Nanobody edits against a Caenorhabditis VPS37 C-terminal domain-containing protein

The site on this Caenorhabditis VPS37 C-terminal domain-containing protein posed a mixed chemical problem. Its helices and the loop between them exposed aromatic and aliphatic side chains close to acidic ones, so a binder had to cover an oily surface without stranding the nearby charges. All structures and effects on binding described here came from computer prediction, and none was measured in a laboratory.

Target sequence: MATQLEAMHMELARMDQELADLEVQLVDAHNDFDEFVGDFIDRGLPIQEGDFPDFLEHVDRIITLKERQNALEDRKAALERRVSDSCLVSPCPRLF

Starting nanobody: QVQLQESGGGLVQAGGSLRLSCAASGSLSNVLYMGWYRQAPGKQRELVAAITSRGVTKYANSVKGRFTISRDNAANTVYLQMNSLKPEDTAVYYCNVLRASVSRELEQYWGQGTQVTVSS

The two are predicted to dock like this:
Amino acid sequence: MATQLEAMHMELARMDQELADLEVQLVDAHNDFDEFVGDFIDRGLPIQEGDFPDFLEHVDRIITLKERQNALEDRKAALERRVSDSCLVSPCPRLF
Amino acid sequence: QVQLQESGGGLVQAGGSLRLSCAASGSLSNVLYMGWYRQAPGKQRELVAAITSRGVTKYANSVKGRFTISRDNAANTVYLQMNSLKPEDTAVYYCNVLRASVSRELEQYWGQGTQVTVSS
């Protein structure tokens, strides 16, 4: 139905905005890690056991954002297929 | 499991150049950085150059402008080009890879080290 298709397109637009927001956050997380590595080098200290929590904080942030991005990409692809299938079934009947 | 093989160390006169190589065997995923440390006798091991997962290079102030880190992703190899070498660069140089496992644990891999000696 046209109203359901309109709702699907609105949800796709919301997903696109969320993906854009996630990409900004992911870039920020990577930039913060790069700076952290640079600060670490500038101090001249080797990685010690006491440094692991700070490294892991950056790792967790990056991986969590990548997981959310991948999951949203998968959900978007699934919804895009539903939109396409709705067109093929109605009002675009298959003739072949 | 990742294993690191280092090469390129040796004896060189001041002002000379050396190129260190570190080849990683095995699968490298979720690499946070690849880098080079060095340790002179009686000193702490220090990180002198790193290349992050997105290809950003970072250098200790003491080597900036003289050393260049690079990576060949196809060969899983990191390089350290060392130019304008000074006696104070004399140290054992270690290749280091830091990655995160799928369970979000840090994994560090080290080479055995290669001696760089710069004579005056």

Residues are numbered sequentially along each chain, with no antibody numbering scheme. Each step was built on the incumbent, the best design up to that point, and compared with it.

Step 1. When Y59S was applied in CDR2, predicted binding persisted about unchanged. The binder's Tyr59 had only grazed the target's Ile41 and Asp42, and serine still grazed Ile41. The ring apparently contributed little in this setting. The starting design remained the incumbent.

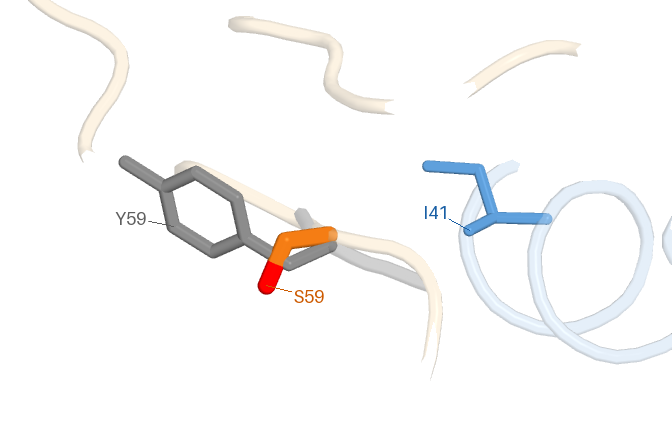
Y59S beside the target's Ile41, with the old side chain in gray, the new one in orange and target residues in blue. In every panel, a dashed line is a polar contact in that particular model; the text goes by what most predictions agree on, which may be fewer bonds.

Step 2. Following A50L and S53K in CDR2 and R104Y in CDR3, the binder was predicted to bind less tightly, and it could not be placed reliably on the target. Ala50 and Ser53 had made only marginal contacts. Arg104, however, had formed salt bridges with the target's Asp60 and Glu67, hydrogen-bonded to Thr64 and rested against Ile63. Losing its charge was a plausible cause, though the other edits could have contributed. All were discarded.

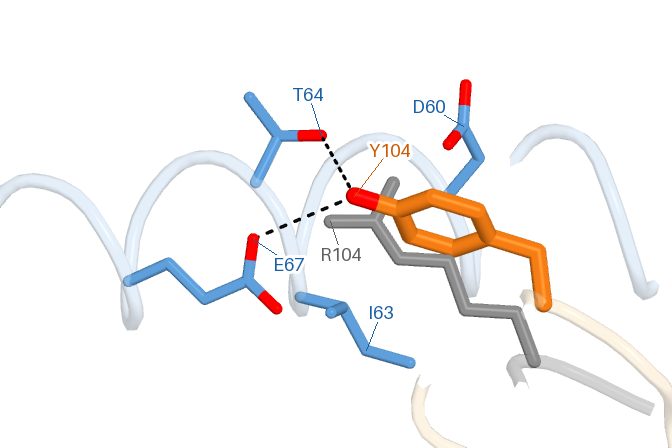
R104Y with the target's Asp60, Ile63, Thr64 and Glu67.

Step 3. The entry for A100V, in CDR3, was no real predicted change from the incumbent. Alanine had skimmed the target's Val59 and Ile63, whereas valine sat firmly against Val59. The binder's Tyr37 gained a hydrogen bond to the backbone of target Ile47, but its Arg104 lost the one to Thr64 and its Thr52 lost packing against Asp34. Gains and losses may have cancelled, and the edit was not kept.

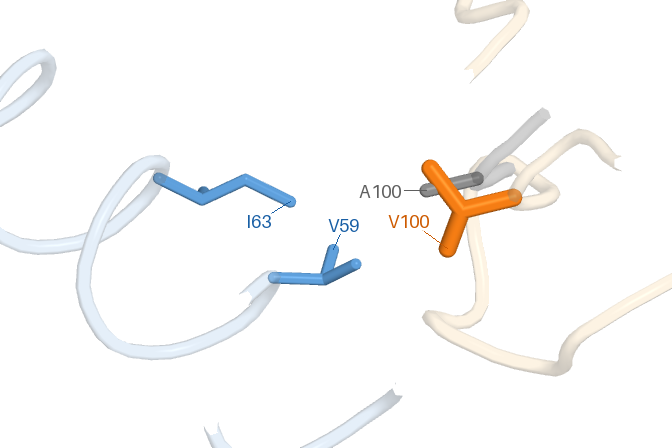
A100V with the target's Val59 and Ile63.

Step 4. As far as predicted binding went, the combination of L32Y in CDR1, V56L in CDR2 and L106I in CDR3 was beneficial. Leu32 had touched the target's Phe33 and Val59, and the broader tyrosine reached Phe55 and Ile63 as well. Binder residue 56 stayed against Asp34, and residue 106 stayed against the target's Phe52, Phe55 and Leu56. Nearby, the binder's Tyr33 picked up Val37, and its Arg54 gained a hydrogen bond to Asn31. Wider hydrophobic coverage was a reasonable explanation, but no edit could be credited alone. This design became the incumbent.

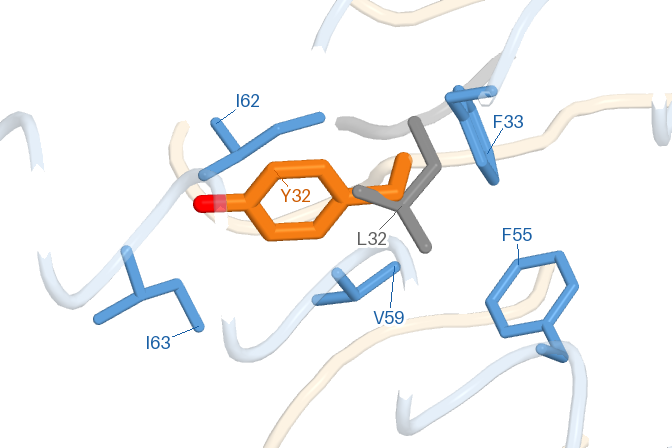
L32Y with the target's Phe33, Phe55, Val59, Ile62 and Ile63.

Step 5. In the presence of Y32L, L56V and R104G, predicted binding appeared greatly diminished, and no dependable arrangement of the complex emerged. The first two edits restored residues that had supported an interface in the starting design. Suspicion therefore fell on Gly104, which had no side chain to offer the target's Asp60 and Glu67, although its effect was not isolated. The incumbent stood.

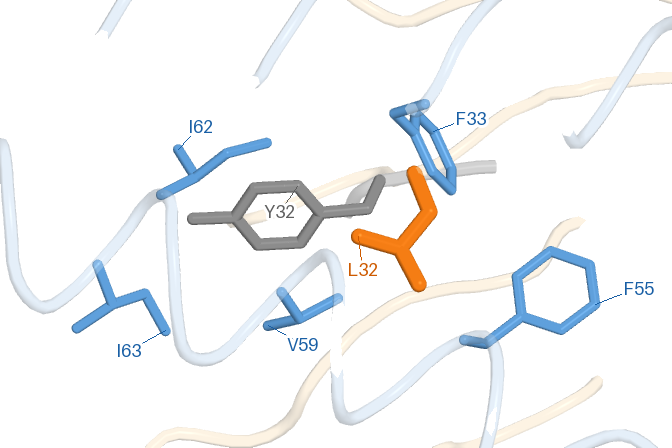
Y32L with the target's Phe33, Phe55, Val59, Ile62 and Ile63.

Step 6. When R54H was applied in CDR2, the modelled binding strengthened. Arginine had lain against the target's His30, hydrogen-bonded to Asn31 and formed a salt bridge with Asp34. Histidine kept only the His30 contact, but the binder's Thr52 now met Val37 and its Lys58 formed a salt bridge with Asp42. The compact ring may have let CDR2 settle better as a whole, outweighing the lost polar bonds. R54H was carried forward.

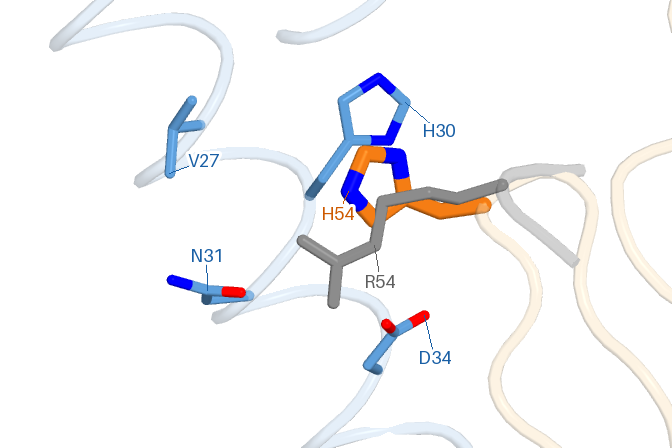
R54H with the target's Val27, His30, Asn31 and Asp34.

Step 7. Following H54I, the binder was expected to bind far less tightly. Isoleucine still touched the target's His30, but the Thr52 and Lys58 interactions gained with histidine disappeared. Touching His30 was evidently not enough, and a branched, nonpolar side chain probably suited this polar edge less well than either histidine or arginine. His54 stayed.

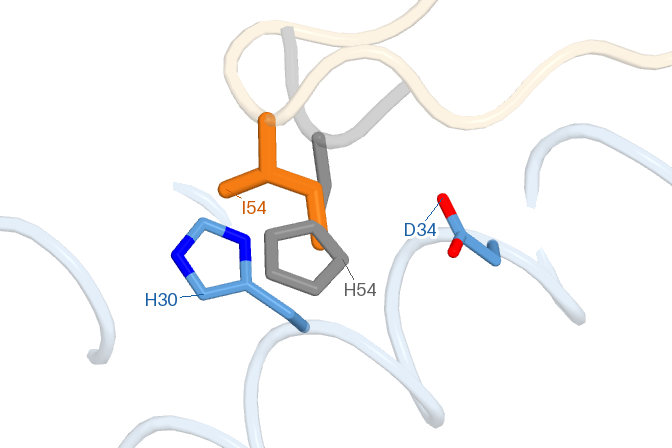
H54I with the target's His30 and Asp34.

Step 8. The entry for R104Y, now on its own, was a large predicted regression from the incumbent. The salt bridges to the target's Asp60 and Glu67 and the contact with Ile63 gave way to glancing contacts with its Leu56 and Asp60. This supported the inference from steps 2 and 5 that the acidic pair needed a long, positively charged partner. Arg104 was retained.

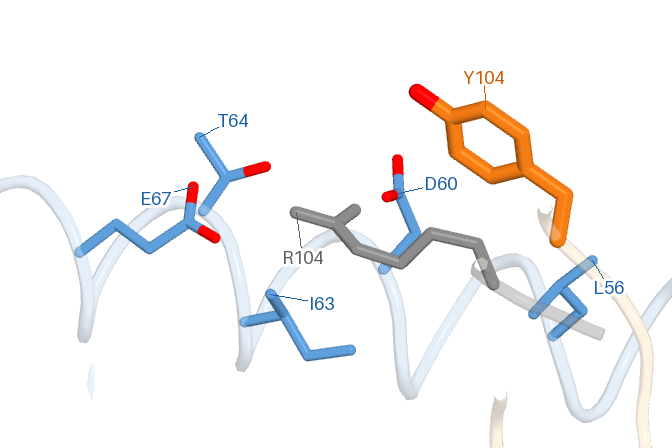
R104Y with the target's Leu56, Asp60, Ile63, Thr64 and Glu67.

Step 9. For predicted binding, Y33S in CDR1 was severely detrimental, leaving no trustworthy placement of the binder. Tyr33 had spanned the target's Val37, Ile47 and Phe55. Serine kept a hydroxyl but gave up the ring, and was probably too small and polar to cover that hydrophobic patch. The edit was dropped.

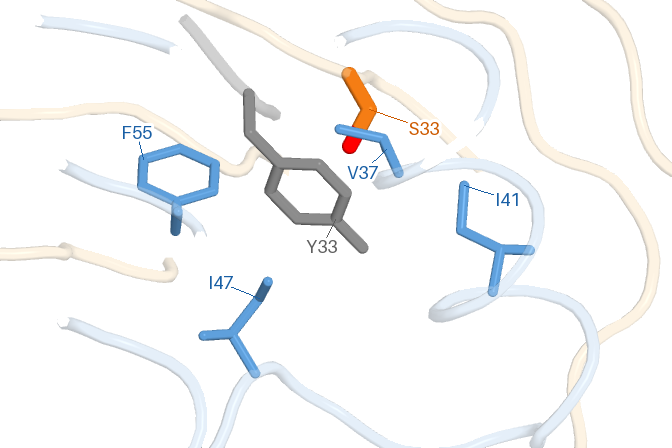
Y33S with the target's Val37, Ile41, Ile47 and Phe55.

Step 10. In the presence of Y59S, predicted binding appeared enhanced, although the same edit had been neutral in step 1. Serine itself only brushed the target's Ile41 and Asp42. The gains came at the binder's framework Leu47, which met Phe40 and Leu45 and formed a backbone hydrogen bond with Gly44. Removing the bulky ring may have let the framework approach the target's loop, given the edits adopted since step 1. Ser59 joined the incumbent.

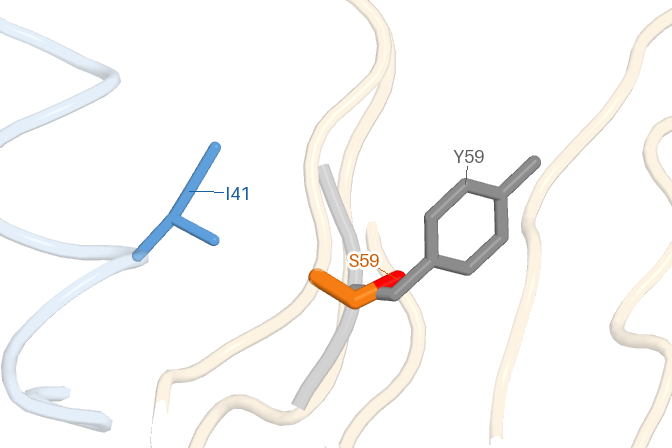
Y59S beside the target's Ile41.

Step 11. When S59A in CDR2 and L98R in CDR3 were applied, predicted binding weakened sharply, and the binder had no reliable position on the target. Ser59 had been peripheral, whereas Leu98 had nestled among the target's Ile47, Phe52 and Phe55. A charge in that oily cluster was the likelier problem, though the edits were not separated. Neither was kept.

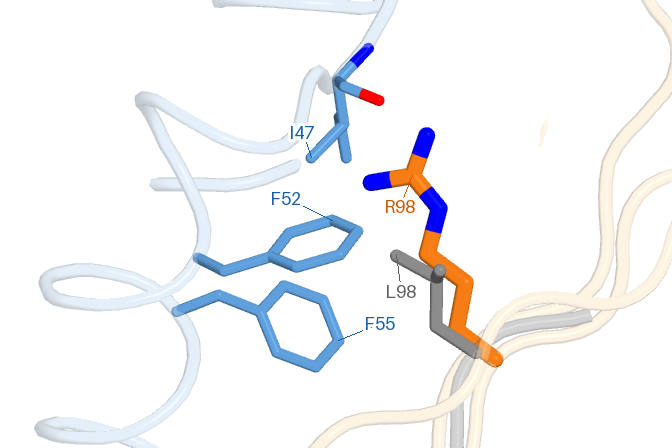
L98R, with the variant overlaid on the earlier design's pose, beside the target's Ile47, Phe52 and Phe55.

Step 12. Following Y32F, A50S and S59R, the binder was predicted to hold the target far less tightly. Phe32 kept all of tyrosine's partners and added the target's Ile62. Ser50, however, only grazed Ile41, where alanine had fitted snugly, and the binder's Leu47 lost its hold on Gly44 and Leu45. Polarity at position 50 or renewed bulk at 59 may have unseated the framework, but the blame could not be assigned. The incumbent was unchanged.

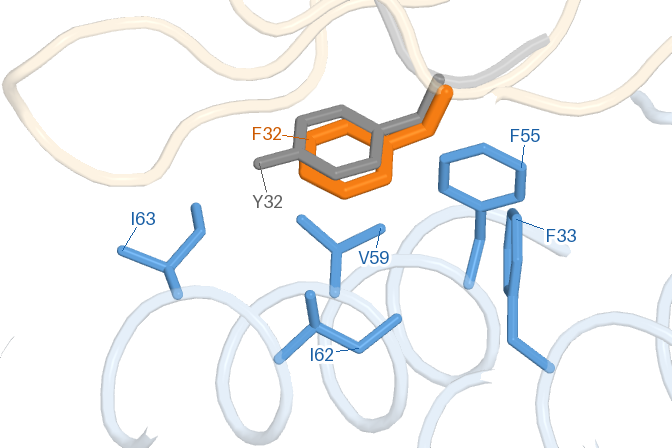
Y32F with the target's Phe33, Phe55, Val59, Ile62 and Ile63.

Step 13. The entry for A100V was again no appreciable predicted change. Valine replaced alanine's faint contacts with firmer ones to the target's Leu56 and Val59, while the binder's Tyr32 lost Phe55 and its Leu98 lost Ile47. The extra bulk seemed to redistribute packing without improving it, and the edit was set aside.

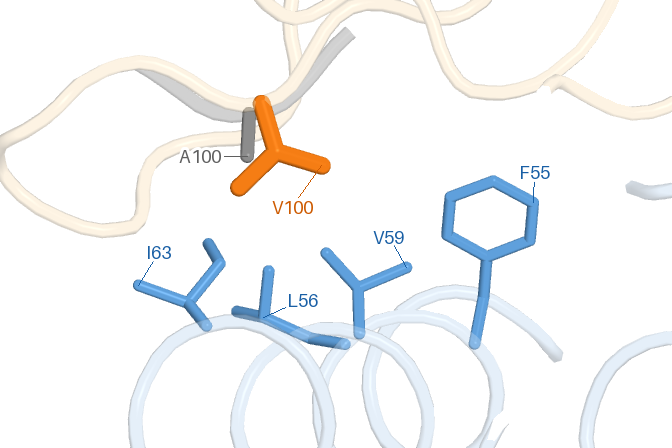
A100V with the target's Phe55, Leu56, Val59 and Ile63.

Step 14. As far as modelled binding went, Y32M was detrimental. Methionine kept the target's Phe33, Phe55 and Val59 but exchanged Ile63 for Ile62. Elsewhere, the binder's Tyr37 gained a hydrogen bond to the Ile47 backbone and its Lys58 lost packing against Asp42. These small changes did not clearly explain the result, though a flexible chain may have filled the space less well than a rigid ring. Tyr32 stayed.

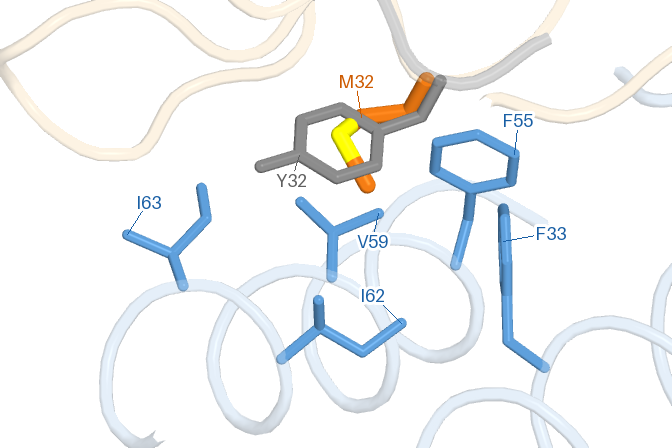
Y32M with the target's Phe33, Phe55, Val59, Ile62 and Ile63.

Step 15. In the presence of L98W, predicted binding appeared much diminished. Tryptophan met the same target residues as leucine: Ile47, Phe52 and Phe55. However, the binder's Tyr32 lost Phe55, and its Leu47 lost Phe40 and the backbone hydrogen bond with Gly44. The large indole probably propped the surfaces apart, suggesting that size mattered here as well as hydrophobicity. Leu98 was retained.

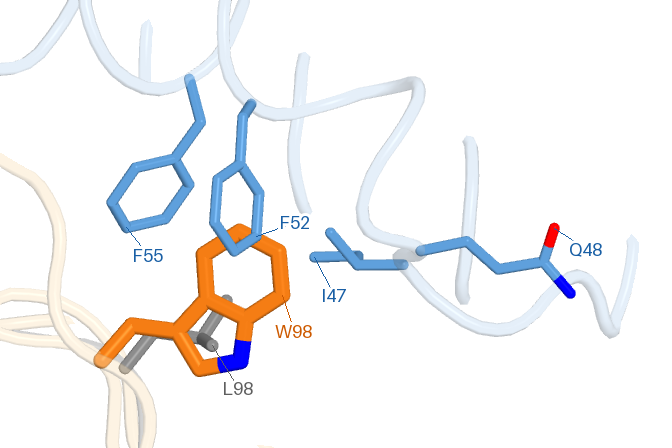
L98W with the target's Ile47, Gln48, Phe52 and Phe55.

Step 16. When Y33F and A100V were applied together, predicted binding strengthened. The binder's new Phe33 kept tyrosine's contacts with the target's Val37, Ile47 and Phe55, and Val100 reached the target's Phe55, Leu56 and Val59. Binder Tyr37 gained a hydrogen bond to the Ile47 backbone, while some hydrophobic contacts elsewhere lapsed. Since A100V alone had been neutral on this incumbent, the gain pointed to Y33F or to the pairing, perhaps because a hydroxyl no longer sat in an oily patch. Both edits were kept.

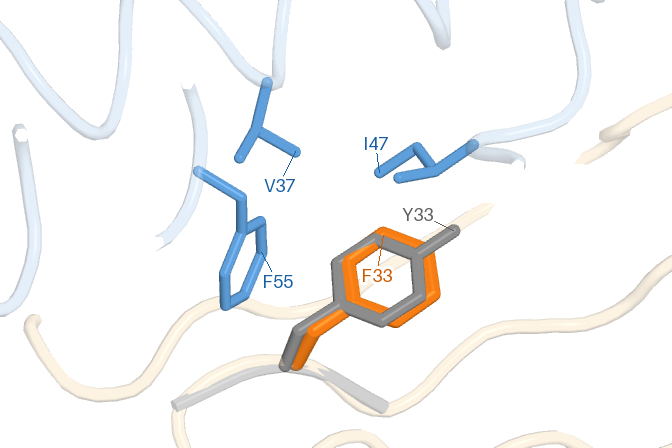
Y33F with the target's Val37, Ile47 and Phe55.

The design from step 16 was the best overall, carrying L32Y, Y33F, R54H, V56L, Y59S, A100V and L106I. Its interface was modelled with confidence, and its predicted binding was far better than that of the starting nanobody.

Final sequence: QVQLQESGGGLVQAGGSLRLSCAASGSLSNVYFMGWYRQAPGKQRELVAAITSHGLTKSANSVKGRFTISRDNAANTVYLQMNSLKPEDTAVYYCNVLRVSVSREIEQYWGQGTQVTVSS

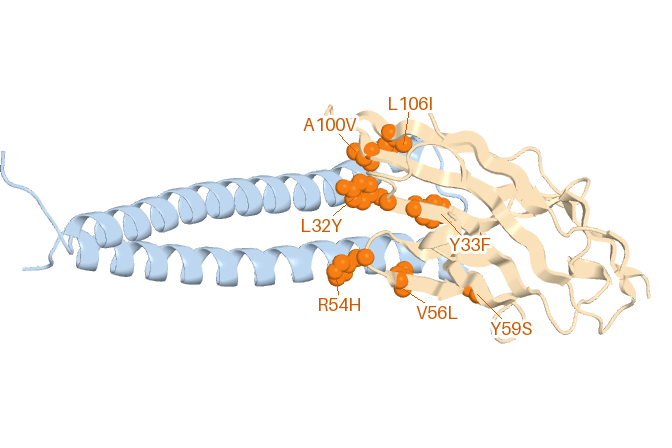
The whole final complex, with the target in pale blue, the binder in pale orange and the side chains that differ from the start as orange spheres.

Against this target, the predictions favored a closely fitted hydrophobic center with charged partners at its edges. The center was carried by aromatic rings at binder positions 32 and 33, best as tyrosine and phenylalanine, and by the aliphatic Leu98, Val100 and Ile106, all of which met the target's Phe55. At the edges, the predictions favored Arg104 opposite the target's Asp60 and Glu67, and histidine at 54 beside its His30, with binder Lys58 reaching Asp42. Small residues at binder positions 50 and 59 accompanied a close fit of framework Leu47 against the target's loop. The single edits to avoid were tyrosine at 104, serine at 33, isoleucine at 54, tryptophan at 98 and, less severely, methionine at 32. Arginine at 98 and glycine at 104 were also suspect, though each was tried only alongside other edits.